The target was a Uma2 family endonuclease from Acidobacteriaceae, or possibly one domain of it.

Target sequence: MFPEDRIQVSDTRYRVADICVVKRSTPLETIIRTPPLLCIEILSPEDRMSRTQEKVDDYIQMGVQAVWVIDPRRRRAYVADRSVTLQPAEDVLTLEGTEIRVPVAEIFSELDEMDALG

Starting minibinder sequence: MSKLLRKIRRILAERKGDGTEILVEINLEDLSDEEKRKLRLILIYLIAKRFVFGEDAGKKEMEVEVINPDGSKKKVKLRGKPSDLEKV

Predicted structure:
């Protein structure tokens, strides 16, 4: 097991997010123990939602403010935070207390544009 | 330096209005999954763009600091597309 660049979500469990967002003031950690503001998971075709929900629960329990799950196959996004379990996102992904706003449609239109180029 | 550090790229975005900064960390594993790779770039680009500029994200230049897995740092000015992040 390689704990570097992994998020320690419990005394014995580590997870690796596709993307995490932290404040710059947070000390750089080889093993992330200070909860990120946001973790993002991008589903692969082989991923199961039950397994994804387990990761989401781990992030929320260790203190992550929000988790985004992006499903490119179904072209949908999901959000969880400390108040709600994983639910379908509305039109825009947001992070409370910040100005981070990502329209869900822009994610997939950018993906379509990149796919057309290559 | 561990092998896992070699698979993380970090992008530092600064909000110009108040100097608030975020650090976005990208897992570079599973590079053979092209869709996942593209979506990582897209999400980082949209987050940084919206974080830096908010609603006024149009033609404004986005400046980010990229910290490569080997520890090297580079400031990059981006104006156009998520694929601009592939250059760094």
């Amino acid at each position: 097991m390689f704990p570097e660049d992994r998020i320690q979500v419990s005394d014995t469990r580590y997870r690796v997010a596709d993307i995490c967002v932290v404040k710059r003031s947070t000390p750089l950690e080889t093993i992330i123990r200070t909860p990120p503001l946001l973790c993002i998971e991008i589903l692969s075709p082989e991923d199961r939602m039950s397994r994804t929900q387990e990761k989401v629960d781990d992030y929320i329990q260790m203190g992550v403010q929000a988790v985004w799950v992006i499903d490119p196959r179904r072209r949908r996004a999901y959000v969880a935070d400390r108040s709600v379990t994983l639910q379908p996102a509305e039109d825009v992904l947001t992070l409370e207390g910040t100005e981070i706003r990502v329209p869900v449609a822009e994610i997939f239109s950018e993906l379509d544009e990149m796919d057309a180029l290559g | 330096m561990s092998k896992l550090l070699r698979k993380i790229r970090r992008i530092l975005a600064e909000r110009k209005g108040d100097g608030t900064e975020i650090l976005v960390e990208i897992n570079l594993e599973d590079l053979s999954d092209e869709e996942k790779r593209k979506l990582r770039l897209i999400l980082i680009y949209l987050i940084a763009k919206r974080f830096v500029f908010g609603e006024d994200a149009g033609k404004k230049e986005m400046e980010v600091e990229v910290i490569n897995p080997d520890g090297s740092k580079k400031k990059v000015k981006l104006r156009g597309k998520p694929s601009d992040l592939e250059k760094v």

All structures and binding effects were predicted from computer models rather than measured.

The first variant, p.Val24Asp + p.Lys36Glu, was predicted to bind far worse than the starting design, which served as the baseline. In the binder's second strand, Val24 had rested against target Val21, while Lys36 in its first helix had formed a salt bridge with target Asp18. The variant could not be placed reliably. Putting one carboxylate against a hydrophobic side chain and another beside an acid probably made both sites repellent.

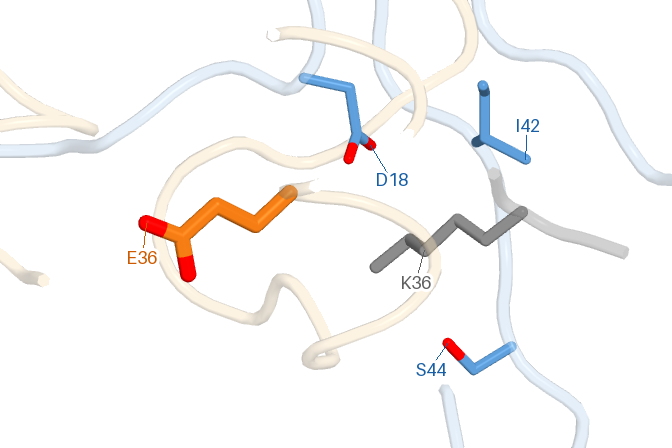
The p.Lys36Glu change, overlaid on the earlier pose near target Asp18, Ile42 and Ser44, with the old side chain gray, the new one orange and target residues blue. The close-ups each come from a single predicted structure, whose polar contacts are dashed; the text follows the consensus of the predictions, so the two can differ.

The pair p.Pro82Arg + p.Ser83Leu, in the binder's second helix, was computed to be unfavorable. Pro82 had leaned on target Glu110, but arginine found no lasting partner despite its complementary charge. Leu83, like the serine, only grazed target Met114. Losing the compact, rigid proline may have loosened this edge of the interface.

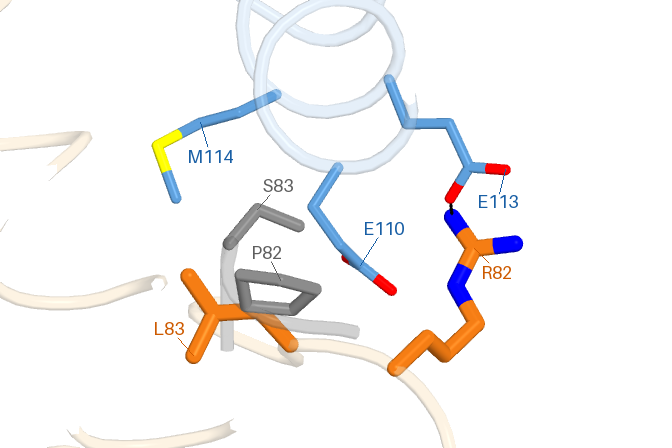
The p.Pro82Arg + p.Ser83Leu changes near target Glu110, Glu113 and Met114, with the old binder overlaid on the new pose.

Introducing p.Ile22Asp + p.Asn27Tyr was predicted to impair binding severely. Binder Ile22 had sat against target Val21 and Ile100, a hydrophobic patch poorly suited to aspartate. Farther along the strand, Tyr27 lost the backbone hydrogen bond that asparagine had made with target Asp18. The binder shifted, and its Glu21 lost a backbone bond to target Arg24, suggesting weakened pairing at both ends of the strand.

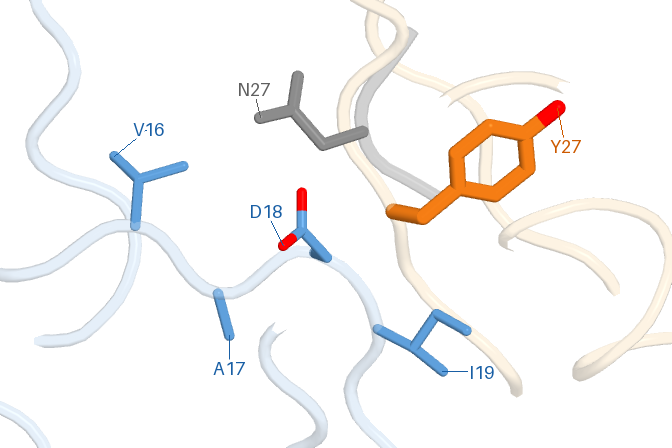
The p.Asn27Tyr change beside target Val16, Ala17, Asp18 and Ile19.

With p.Leu5Lys + p.Ile26Glu, the binder was predicted to bind better. Loop position 5 had no steady contact before or after, and strand position 26 only brushed target Asp18. Neighboring binder Asn27 gained a hydrogen bond to the backbone of target Ala17. Charged side chains may have suited these peripheral sites better than hydrophobic ones, though the contacts offered little explanation. Both changes entered the baseline.

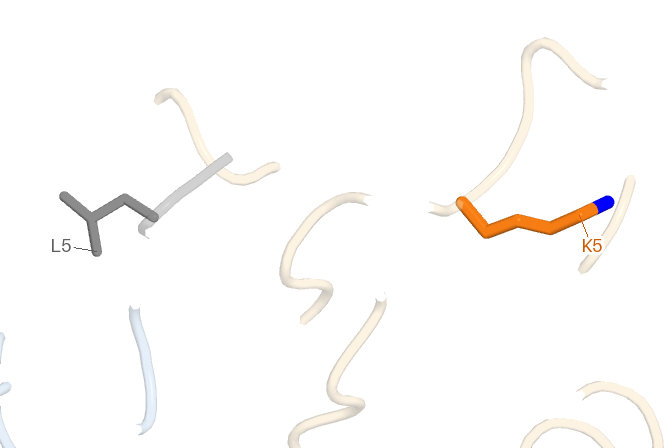
The p.Leu5Lys change, with the old binder overlaid on the new pose and no target residue close enough to draw.

The combination p.Arg10Leu + p.Leu43Ile was predicted to bind worse than this new baseline. In the binder's first strand, leucine could not maintain Arg10's salt bridge to target Asp5. In the first helix, Ile43 kept target Ile19 and Ile42 but exchanged Ile107 for Ile40 and Ile70, and the pose moved. The lost charge or isoleucine's branching near the backbone could have been responsible.

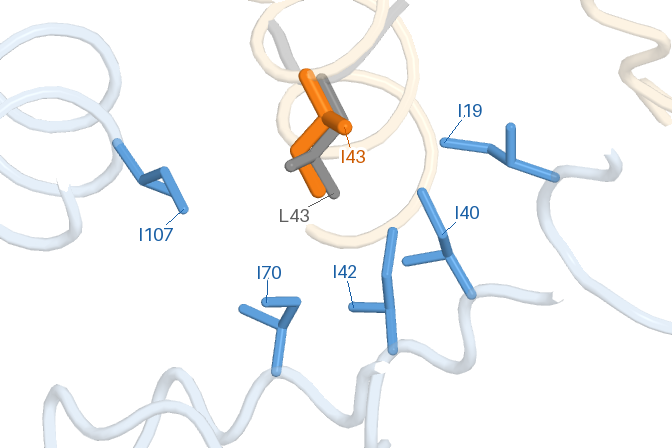
The p.Leu43Ile change among target Ile19, Ile40, Ile42, Ile70 and Ile107.

For p.Leu23Ala + p.Arg50Met, predicted binding was essentially unchanged, and the baseline stood. Binder Ala23 gave up side-chain contact with target Val22 and Arg24 but kept the backbone bond to Val22. In the first helix, Met50 replaced a salt bridge to target Glu106 with packing against target Ile100 and Arg101. Either the losses mattered little or new contacts offset them.

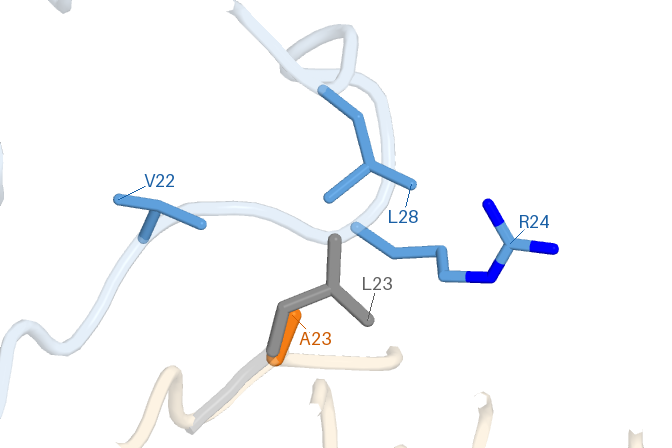
The p.Leu23Ala change near target Val22, Arg24 and Leu28.

The changes p.Asn27His + p.Ile47Leu were computed to be unfavorable. Binder His27 retained backbone pairing with target Asp18, but traded the hydrogen bond to target Ala17 for one to Asp5. In the first helix, Leu47 still met target Trp68 and reached Val102, while leaving Val21 and Ile100. Side-chain shape may have mattered here even when general chemistry was preserved.

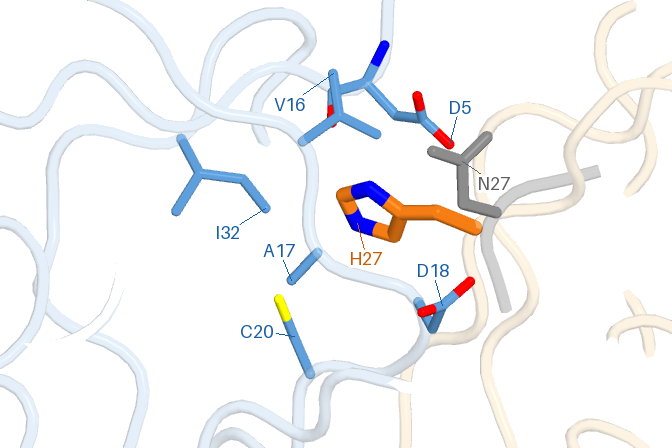
The p.Asn27His change near target Asp5, Ala17 and Asp18.

Two first-helix changes, p.Leu39Ala + p.Phe51Met, were predicted to impair binding. The short Ala39 still touched target Ile42 and Pro72 but no longer reached Leu111, while Met51 kept phenylalanine's contact with target Ile100. The binder's second strand also slipped by two residues, so that its Leu23 paired with target Cys20 instead of Val22. Reduced hydrophobic bulk on the helix may have allowed this rearrangement.

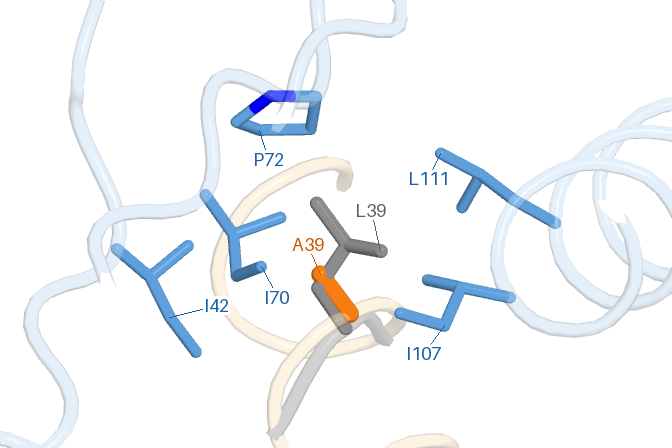
The p.Leu39Ala change near target Ile42, Pro72 and Leu111.

The variant p.Ile8Ala + p.Glu21Asp was predicted to bind worse. Alanine weakened the first strand's contact with target Asp5. Binder Asp21 formed a salt bridge with target Arg24 but lost glutamate's backbone hydrogen bond to that residue. The shorter acid may have paired its charge at the expense of strand geometry.

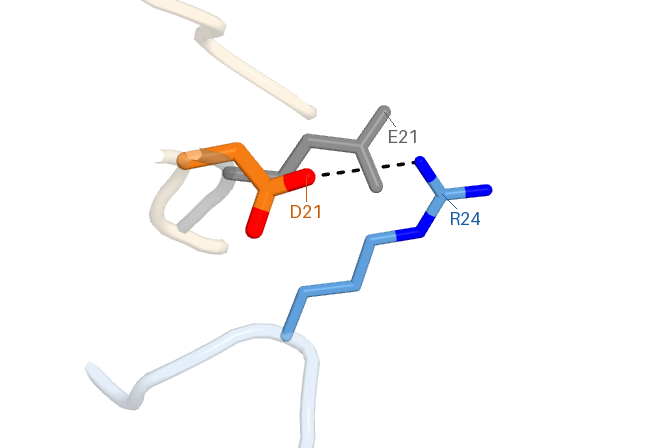
The p.Glu21Asp change beside target Arg24.

Together, p.Leu23Tyr + p.Ile44Thr were predicted to improve binding. Binder Tyr23 preserved the backbone bond to target Val22 and the packing against Val22 and Arg24, while helix residue Thr44 drew back from target Ile19. Binder Ile22 and Glu25 gained contact with target Val22 and Cys20, respectively, although binder Lys36 lost its salt bridge. A broad aromatic ring along the arginine and a snugger strand were plausible benefits, but neither change was tested alone. Both joined the baseline.

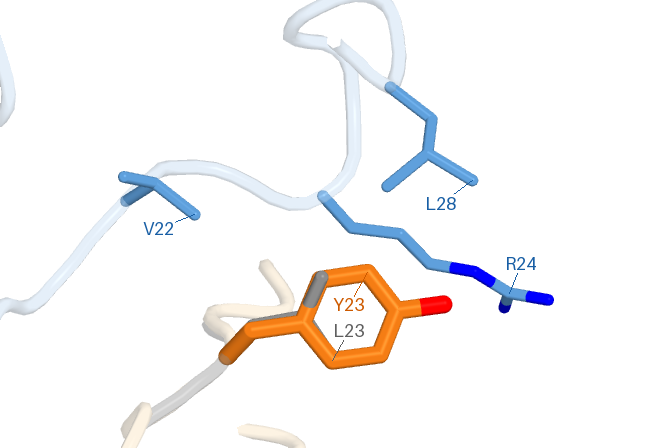
The p.Leu23Tyr change near target Val22, Arg24 and Leu28.

Against this updated baseline, p.Tyr23Leu + p.Glu26Asp was computed to be unfavorable. Both binder positions kept the same target partners, but Glu21 lost its salt bridge to target Arg24 and Ile22 lost contact with target Val22. This was consistent with tyrosine supporting its neighbors, although aspartate, generally a poor strand former, could also have contributed.

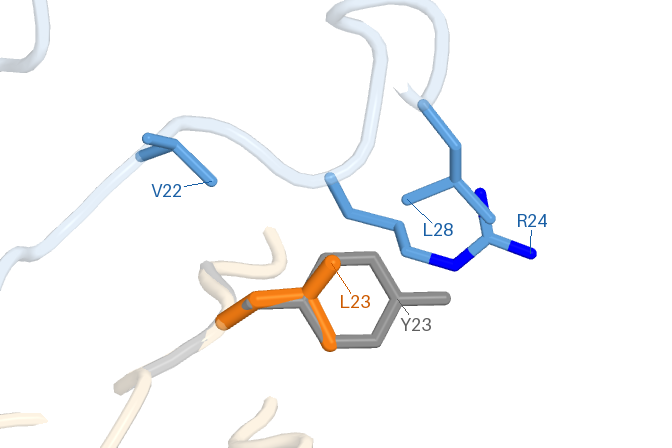
The p.Tyr23Leu change near target Val22, Arg24 and Leu28.

The double truncation p.Ile8Ala + p.Arg50Ala had no appreciable effect on predicted binding and was not retained. Binder Ala8 still touched target Asp5, whereas Ala50 lost the salt bridge to target Glu106, the hydrogen bond to Arg101's backbone and the packing against Pro103. Arg50 thus seemed dispensable despite its contacts, perhaps because water competes well for exposed polar groups. Tolerance of Ala8 also pointed to Asp21 as the likelier cause of the earlier setback.

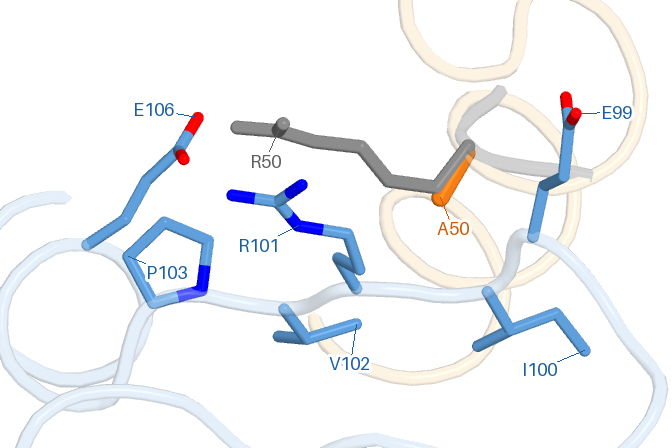
The p.Arg50Ala change near target Arg101, Pro103 and Glu106.

A large loss of binding was predicted for p.Ile47Lys + p.Lys81Leu. Binder Ile47 had nestled against target Trp68 and Ile100, and loop residue Lys81 had paired with target Glu113. No dependable binding arrangement emerged. Forcing a charge into a hydrophobic pocket was probably costly, and the removal of a salt bridge may have added to the penalty.

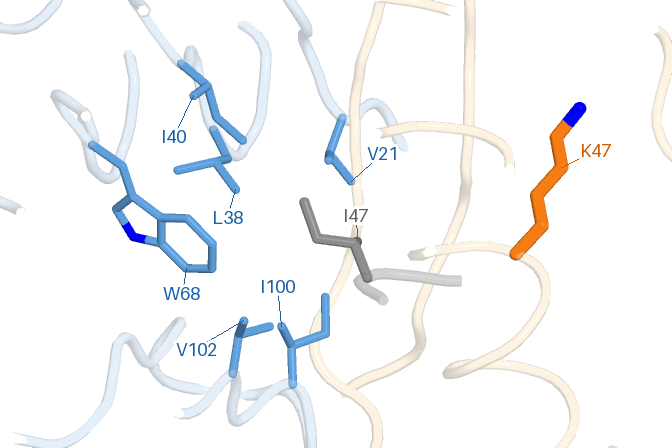
The p.Ile47Lys change, overlaid on the earlier pose near target Val21, Trp68, Ile100 and Val102.

The pair p.Arg10Gln + p.Glu26Asp was predicted to bind much worse. Binder Arg10 had only skimmed target Leu28, and Glu26 target Asp18 and Ile19; neither replacement held a steady contact. Elsewhere, binder Leu12 and Ile22 parted from target Arg24 and Val22. These modest losses did not readily explain so large an effect, though both variants carrying Asp26 had now fared poorly.

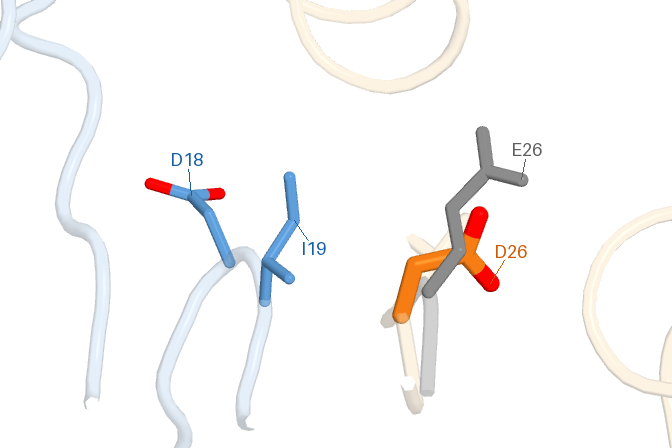
The p.Glu26Asp change beside target Asp18 and Ile19.

With p.Ile22Val + p.Leu39Val, computed binding stayed about level, so the baseline was kept. Binder Val22 maintained contact with target Val21 and Val22. Binder Val39 retained target Ile42, Pro72 and Leu111 and added Ile70. Unlike the earlier aspartate and alanine at these positions, valine apparently supplied enough hydrophobic surface.

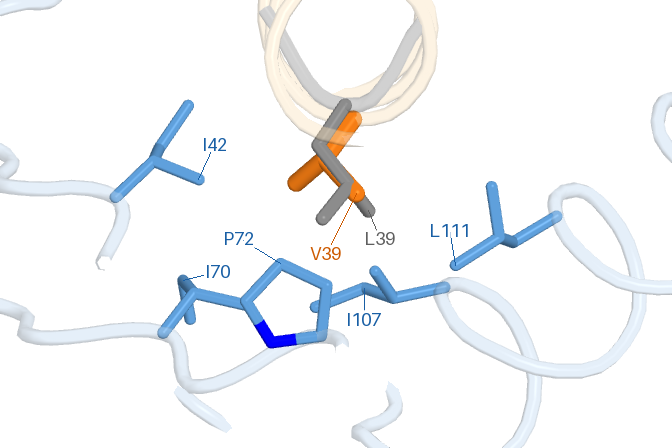
The p.Leu39Val change among target Ile42, Ile70, Pro72 and Leu111.

The changes p.Ile22Trp + p.Leu43Tyr were computed to be strongly unfavorable. Binder Ile22 had fitted against target Val21 and Val22, and Leu43 among target Ile19, Ile42 and Ile107. With aromatic rings at both sites, the model found no convincing placement. Crowding was a likely cause, perhaps compounded by burying tyrosine's hydroxyl.

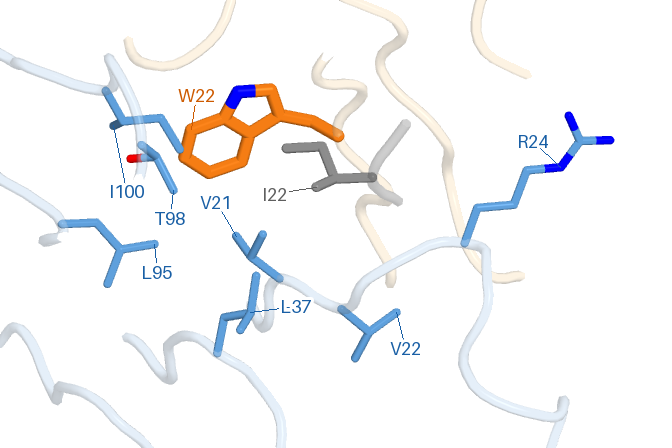
The p.Ile22Trp change, overlaid on the earlier pose near target Val21, Val22, Leu37 and Ile100.

Combining p.Glu21Ile + p.Phe51Leu was predicted to impair binding. Binder Ile21 still touched target Arg24 but could not form a salt bridge, and its backbone bond moved to target Val22. Leu51 preserved contact with target Ile100. As with Asp21, disturbed strand pairing offered an explanation, although losing the aromatic ring at position 51 could also have mattered.

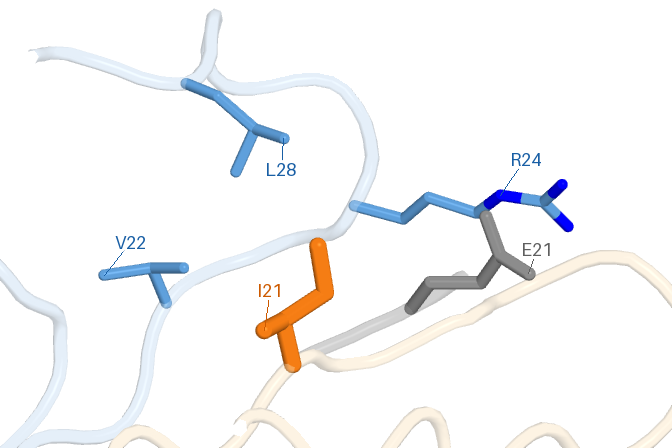
The p.Glu21Ile change near target Val22, Arg24 and Leu28, with the old binder overlaid on the new pose.

The variant p.Val24Tyr + p.Leu43Met was predicted to bind far worse. Binder Tyr24 met target Ile19 instead of Val21, while Met43 left target Ile42 and reached Trp68 and Ile70. The pose shifted, with binder Gly19 replacing Glu21 as the backbone partner of target Arg24. The bulky ring, the longer methionine or both probably pushed the strand out of alignment.

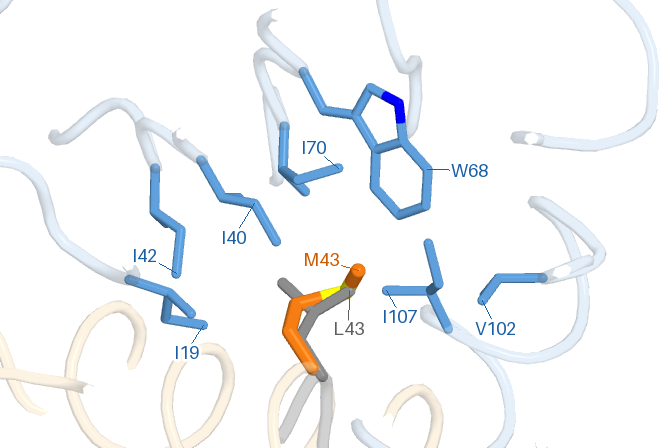
The p.Leu43Met change among target Ile19, Ile42, Trp68, Ile70 and Ile107.

The best design overall carried p.Leu5Lys + p.Leu23Tyr + p.Ile26Glu + p.Ile44Thr. It had a confidently modelled interface and was predicted to bind better than the starting design.

Final sequence: MSKLKRKIRRILAERKGDGTEIYVEENLEDLSDEEKRKLRLILTYLIAKRFVFGEDAGKKEMEVEVINPDGSKKKVKLRGKPSDLEKV

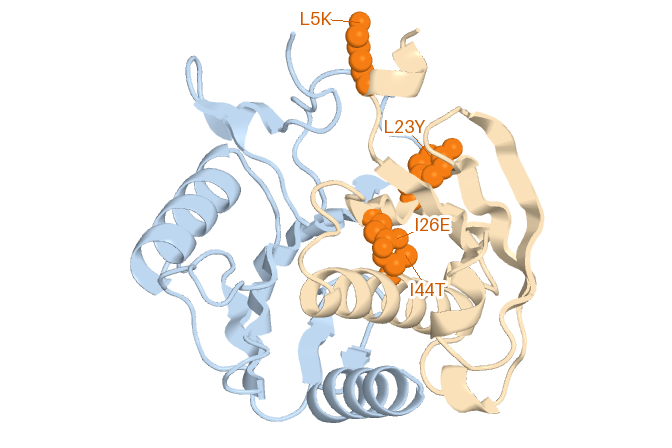
The final complex, with the target pale blue, the binder pale orange and side chains differing from the start as orange spheres.

The predictions favored a binder that paired a strand with target residues 18 to 24 and laid a helix across the adjoining hydrophobic surface. Backbone bonds from binder positions 21, 23, 25 and 27 held the strand. Its preferred side chains were glutamate at 21 and tyrosine at 23 near target Arg24, compact hydrophobic residues at 22 and 24 against target Val21, glutamate at 26 and asparagine at 27.

On the helix, the models favored leucine or valine at 39, leucine at 43, isoleucine at 47 and phenylalanine at 51, covering target Ile19, Ile42, Trp68, Ile100, Ile107 and Leu111. Binder Ile42 and Leu46 extended this face but were never varied. At the margins, the best design kept Arg10, Lys36, Lys81 and Pro82 and gained Lys5 and Thr44, whereas positions 8 and 50 tolerated alanine.

Because changes came in pairs, individual preferences remained inferences. The predictions argued most strongly against charges at binder positions 22, 24 and 47, large aromatics at 22, 24 and 43, aspartate at 26, and changes that displaced the strand from its pairing with the target.